# A nanobody against the N-terminal domain of Nmd3

How does a binder grip a surface that mixes exposed carboxylates with aromatic and aliphatic side chains? Nonpolar groups favor burial, while charges give up their water reluctantly unless offered a partner. The site on this Nmd3 N-terminal domain-containing protein, from a Candidatus Woesearchaeota archaeon, poses that problem across a helix, a strand and adjoining loops. Nothing here is measured: every structure and effect is predicted.

Target sequence: MTLYANDQYFEAKLQLRPNNKEVLDFVYAQIENRNDCLIAKEEKLKTGIDLYLTSQKFTQILGRRLKKKFGGIMILSRSLYGVNRMTSKKVYRVTVLFRLEKKDI

Starting nanobody: QVQLVESGGGLVQAGGSLRLSCTASGRTLNIARAAWFRQAPGKEREFLATVNYINDGTYYMDSVKGRFTISRDKGKNTVYLQMDSLKPEDTAVYYCTAEDLNDLSKKYWGQGTQVTVSS

Modelled complex:
Amino acid sequence: MTLYANDQYFEAKLQLRPNNKEVLDFVYAQIENRNDCLIAKEEKLKTGIDLYLTSQKFTQILGRRLKKKFGGIMILSRSLYGVNRMTSKKVYRVTVLFRLEKKDI
Amino acid sequence: QVQLVESGGGLVQAGGSLRLSCTASGRTLNIARAAWFRQAPGKEREFLATVNYINDGTYYMDSVKGRFTISRDKGKNTVYLQMDSLKPEDTAVYYCTAEDLNDLSKKYWGQGTQVTVSS
């Protein structure tokens, strides 16, 4: 019975648009090659995929890596999500949107 | 003092199958996520597949999707990799990993098991 046992434990959301296998392979490899970031939940959408992650810091790093590798747009936002009932600490959610765009401008 | 131990490696002909197992020794982990990696001589370590114990979701890299299947034993700290349609390029040392839900700063690694696929 730990604080980390369910799909509500996350600190960040990474939104990927559109669905792209090369981007997803990159994202999963980046997350899996470290010890401090879990994917708590995956949400598949028509327009893309949302990944719920346990590291705010790495999610922001990953957004920048995505932009550098693939181009496109990275948008960062931050919001209050709630209060952890066991620690009484405020819980913030960071959202990073990465939108892959065509490079014909 | 937890040690992950892989087993099930060996020599197999191309087109064959192997099933790898990964079991924690020592204390029982409350596993949050497990994964398989491999490393061929002279190459960088390659992530292959993961299973997330929180939602039972899986993800496979393109190189192994459709040929490899990651699974876990419910109620035990055992993770499997079923490898089918093996190719000589799958020859590598295979490592399992597990993350402890009680201490997300730690990721445990096995010592590896050799898989050799002959042409």

Numbering runs sequentially along each chain. Each round modifies the parent sequence, the best design up to that point.

## The target's loops and helix

In round 1 the L104F and S105Y variant is assessed, and its predicted binding is stronger than that of the starting design. In CDR3, L104 lies against target Y4 and L38, whereas F104 only grazes L38. Y105 meets target Y9, where serine merely brushed N35. The pose shifts too: binder R33 exchanges its salt bridge with target E32 for one with E42. Neither substitution can be credited alone, and both enter the parent sequence.

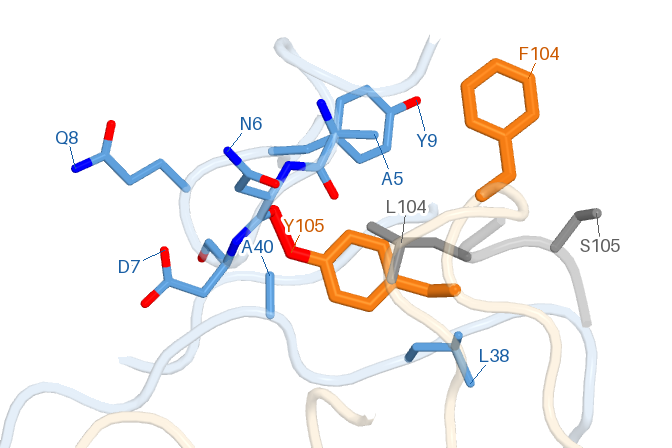
L104F and S105Y near target Y9 and L38, with the old binder laid onto the new pose, old side chains gray, new ones orange and target residues blue. Dashes in these pictures mark polar contacts in a single prediction; the description keeps to bonds found in a majority of the models.

In round 2, Y59W is likely detrimental to binding. In CDR2, Y59 rests on L24, D25 and Y28 of the target helix and hydrogen-bonds to K21 and to both the side chain and backbone of D25. Tryptophan covers the same surface but loses the bonds to K21 and the D25 backbone, suggesting that a larger ring cannot replace the hydroxyl. Y59 stays.

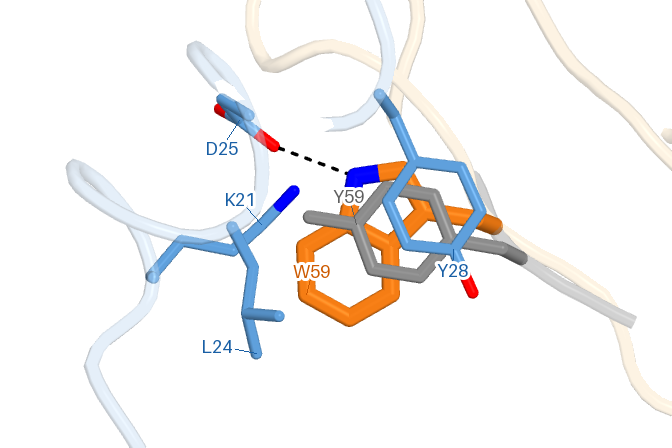
Y59W beside target K21, L24, D25 and Y28.

Round 3 sets F104I against the parent sequence, and predicted binding is indistinguishable. Isoleucine reaches target Y4 and Y9, but binder Y105 loses Y9, so one contact may simply replace another. F104 is kept.

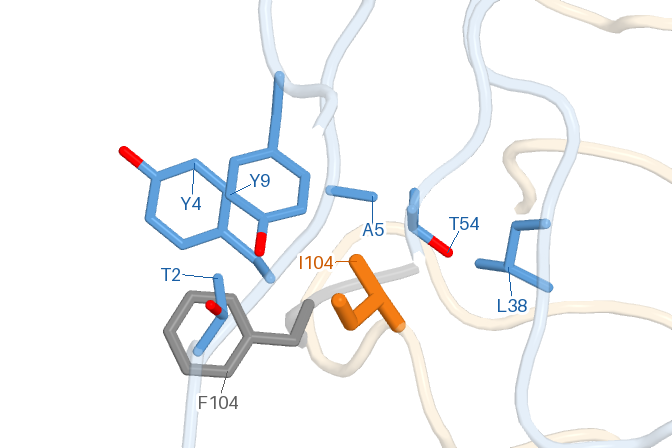
F104I near target Y4, Y9 and L38.

In round 4, L101T performs on par with the parent sequence in the prediction. This CDR3 leucine skims target N6 and D7, and threonine skims L3. Neither seems buried enough for hydrophobicity to matter, and leucine remains.

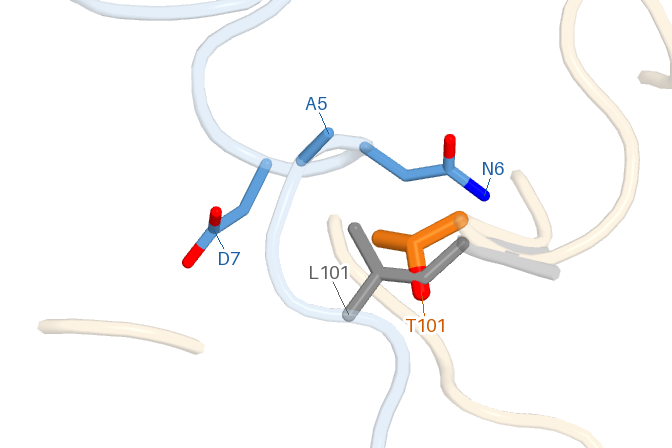
L101T near target A5, N6 and D7.

## Around target L38

Round 5 assesses R33Y with E99F, and modelled binding is weaker than that of the parent sequence. In CDR1, Y33 preserves arginine's hydrogen bond to the target I39 backbone and adds contact with L38, but forfeits the E42 salt bridge. In CDR3, F99 keeps contact with L38 and removes a negative charge near target E32. The lost ion pair is a plausible cause, although the substitutions are not separated. Both are dropped.

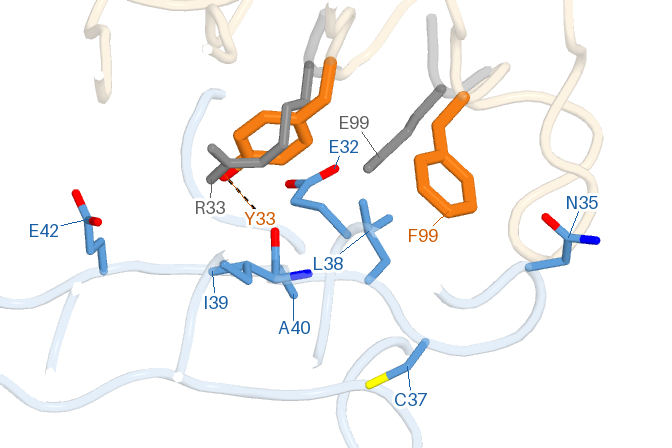
R33Y and E99F among target E32, L38, I39 and E42.

Y105F, in round 6, is likely neutral for binding. Phenylalanine still meets target Y9 and adds L38, so the hydroxyl appears dispensable here. The parent sequence keeps tyrosine.

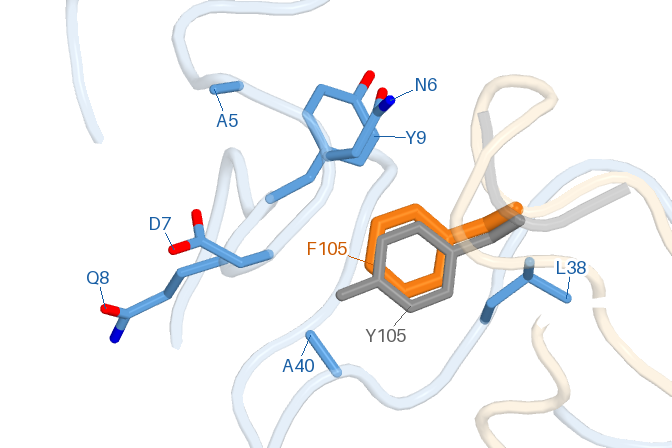
Y105F beside target Y9 and L38.

Round 7 compares F104M with the parent sequence and finds no clear difference in computed binding. Methionine gives up the faint touch on target L38 and finds no lasting partner, implying that this touch contributes little. It is not adopted.

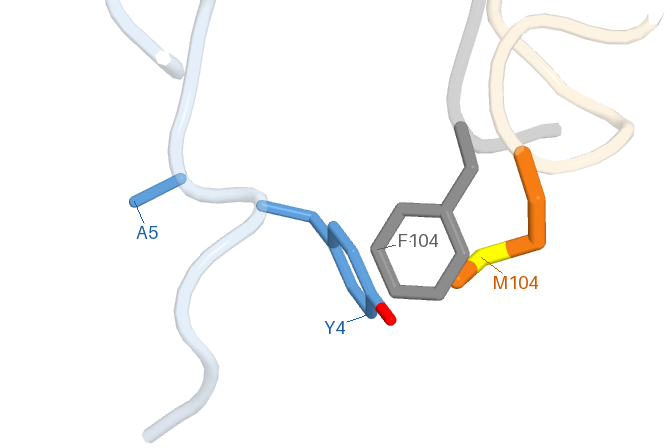
F104M near target Y4 and A5.

## The CDR2 surface

In round 8, G57I is predicted to perform better than the parent sequence. Glycine makes no persistent contact, whereas isoleucine lies against E42 on the target strand. Glutamate has methylene groups beneath its charge, and covering them may explain the gain. I57 is carried forward.

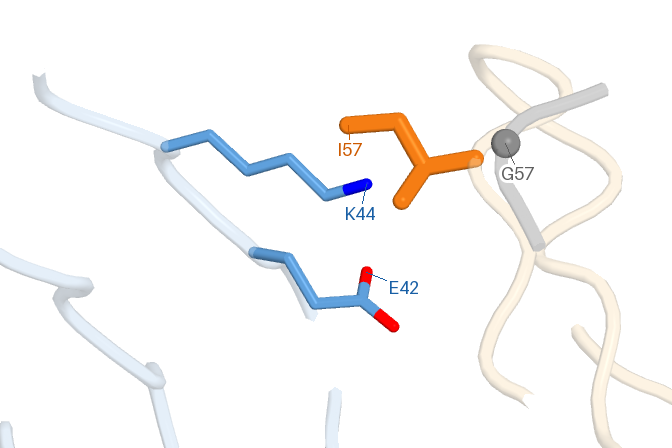
G57I near target E42 and K44.

Round 9 examines Y59R, whose computed binding is much weaker than that of the parent sequence. Arginine hydrogen-bonds to target Y28 and pairs with E42, but abandons K21, L24 and D25. Binder N52 also loses its hydrogen bond to E42. A new salt bridge apparently cannot repay the loss of tyrosine's fit along the helix, and Y59 is retained.

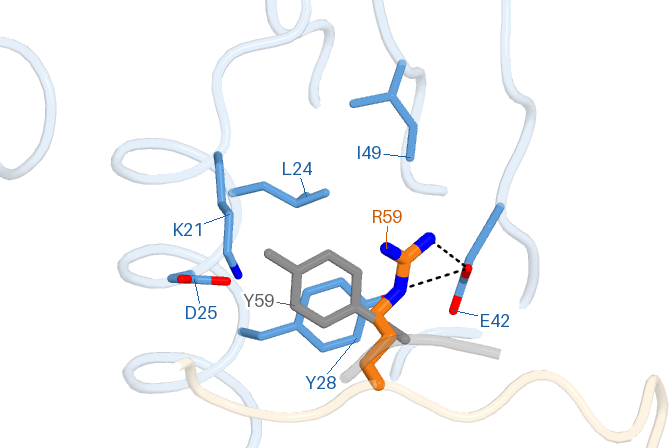
Y59R amid target K21, L24, D25, Y28 and E42.

T50I, in round 10, is likely very detrimental to binding. Threonine touches target Y28, and isoleucine touches both Y28 and E32, while binder R33 and N52 lose their bonds to E42. A bulkier group with no hydroxyl probably crowds the E32 carboxylate without compensating it and disturbs the polar contacts nearby. T50 stays.

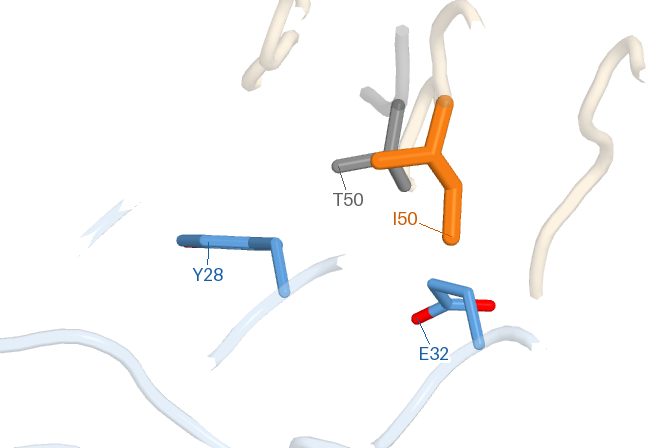
T50I beside target Y28 and E32.

## The acidic patch and the interface rim

Round 11 sets F104H against the parent sequence, and modelled binding is comparable. F104, by now against target Y9, gives way to a histidine with no regular partner, while binder I54 gains contact with target Y4. That ring contact seems expendable, though phenylalanine is kept.

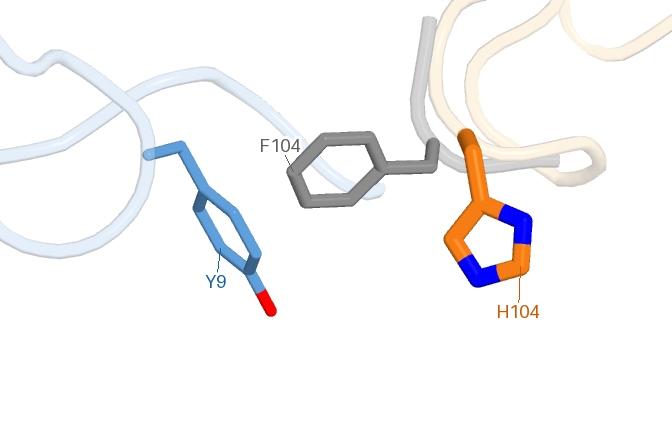
F104H near target Y9.

In round 12, R33L is expected to perform far worse than the parent sequence. Arginine at this stage bridges target E32 and E42 and hydrogen-bonds to the I39 backbone. Leucine has neither charge nor a side-chain donor and only brushes E32, presumably leaving the carboxylates poorly compensated. R33 remains.

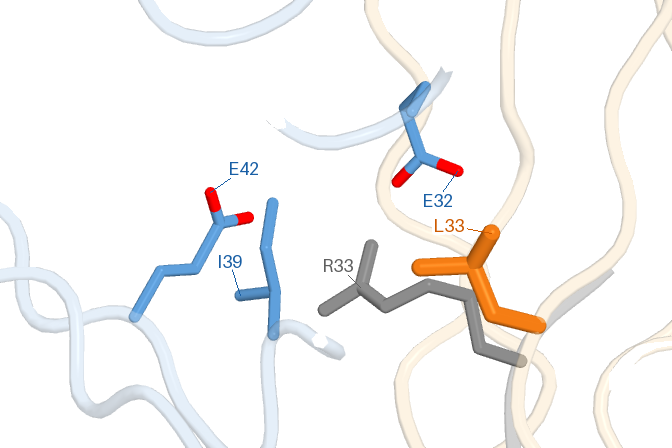
R33L among target E32, I39 and E42.

Round 13 assesses E99V, and predicted binding is stronger than that of the parent sequence. Valine preserves contact with target L38 while removing a carboxylate close to target E32, which now accepts a hydrogen bond from binder T50. Relief of repulsion is the likely benefit. E99F also removed this charge, but R33Y or the bulky ring may have masked any gain. V99 joins the parent sequence.

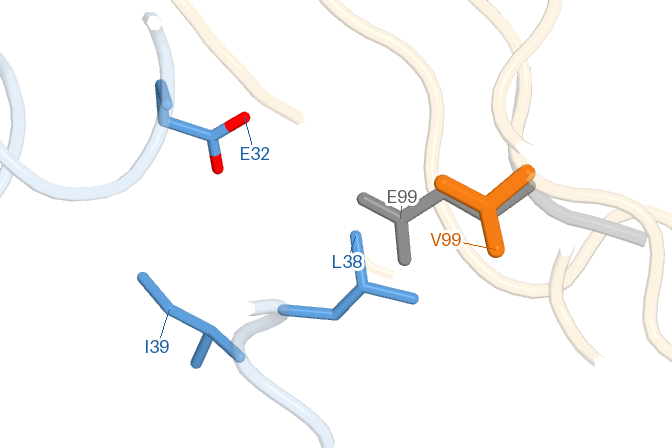
E99V near target E32, L38 and I39.

F104Y, in round 14, is likely neutral for binding. Phenylalanine now just reaches target M1, and tyrosine just reaches T2 and L3. Such light, shifting contacts suggest a peripheral position, and F104 stays.

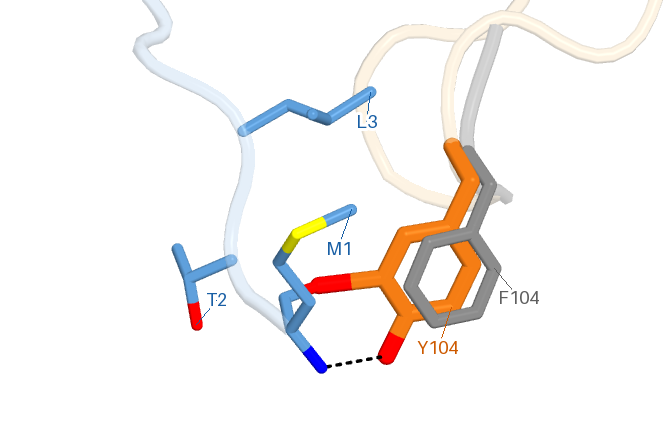
F104Y near target M1, T2 and L3.

Round 15 compares Y59L with the parent sequence and finds its predicted binding far inferior. Leucine retains target L24 and Y28 but loses the hydrogen bonds to K21 and D25. As with tryptophan and arginine, binder D62 gains a salt bridge to K21 but loses its backbone bond to D25 and sits near that residue's like charge. Hydrophobic contact alone appears insufficient, and tyrosine is kept.

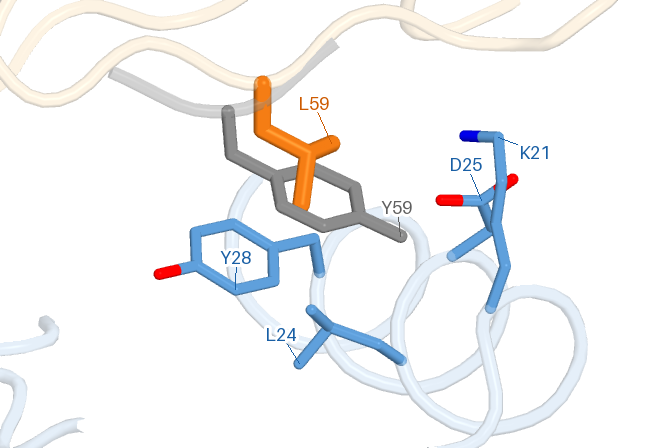
Y59L beside target K21, L24, D25 and Y28.

Round 16 returns to R33L, now alongside V99, and the variant is predicted to perform far worse than the parent sequence. Leucine settles against target L38, but the bonds to E32, E42 and the I39 backbone vanish, as does binder N52's bond to E42. Arginine's value thus seems not to depend on offsetting the binder's former E99, and it is retained.

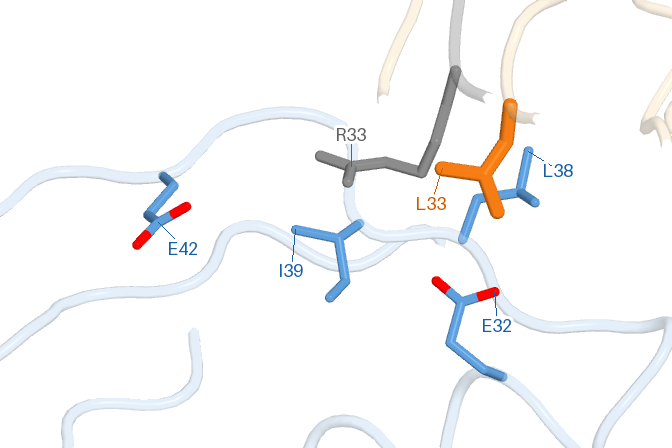
R33L among target E32, L38, I39 and E42.

Round 17 assesses D56G, whose modelled binding is on par with that of the parent sequence. Neither residue at this CDR2 position engages the target consistently. Binder Y105 gains a hydrogen bond to the target Y9 backbone without evident benefit, and D56 remains.

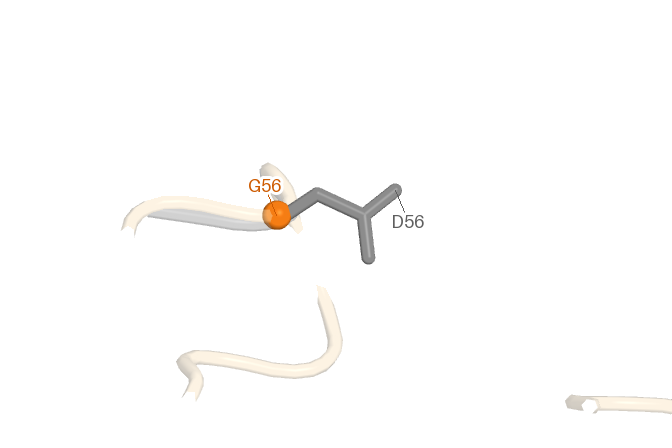
D56G, with no target residue close enough to be drawn.

## The interface as a whole

The best design is that of round 13, carrying G57I, E99V, L104F and S105Y. It is predicted to bind far better than the start, with a confidently modelled interface.

Final nanobody: QVQLVESGGGLVQAGGSLRLSCTASGRTLNIARAAWFRQAPGKEREFLATVNYINDITYYMDSVKGRFTISRDKGKNTVYLQMDSLKPEDTAVYYCTAVDLNDFYKKYWGQGTQVTVSS

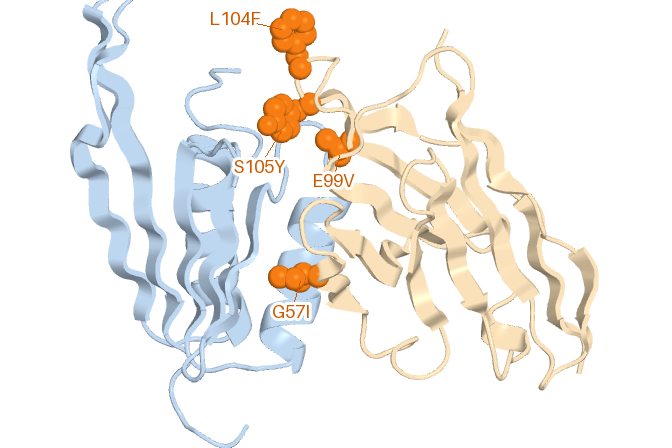
The final complex, with the target pale blue, the binder pale orange and side chains that differ from the start shown as orange spheres.

The predictions favor a binder that satisfies the target's polar groups while covering the carbon around them. Binder position 59 wants tyrosine, its ring along target L24 and Y28 and its hydroxyl available to K21 and D25. Position 33 wants arginine, serving E32, E42 and the I39 backbone. Position 50 suits a small hydrogen-bonding threonine beside E32. Framework F37 and F47 also cover the helix, though neither is varied.

Around this core, the predictions favor isoleucine at 57 against E42 and a compact, uncharged valine at 99 against L38. Either tyrosine or phenylalanine serves at 105 near Y9, while 56, 101 and 104 tolerate the alternatives tried. The things to avoid are a binder carboxylate near target E32, nonpolar bulk at 50, and trading the polar bonds of R33 or Y59 for hydrophobic contact or a salt bridge elsewhere.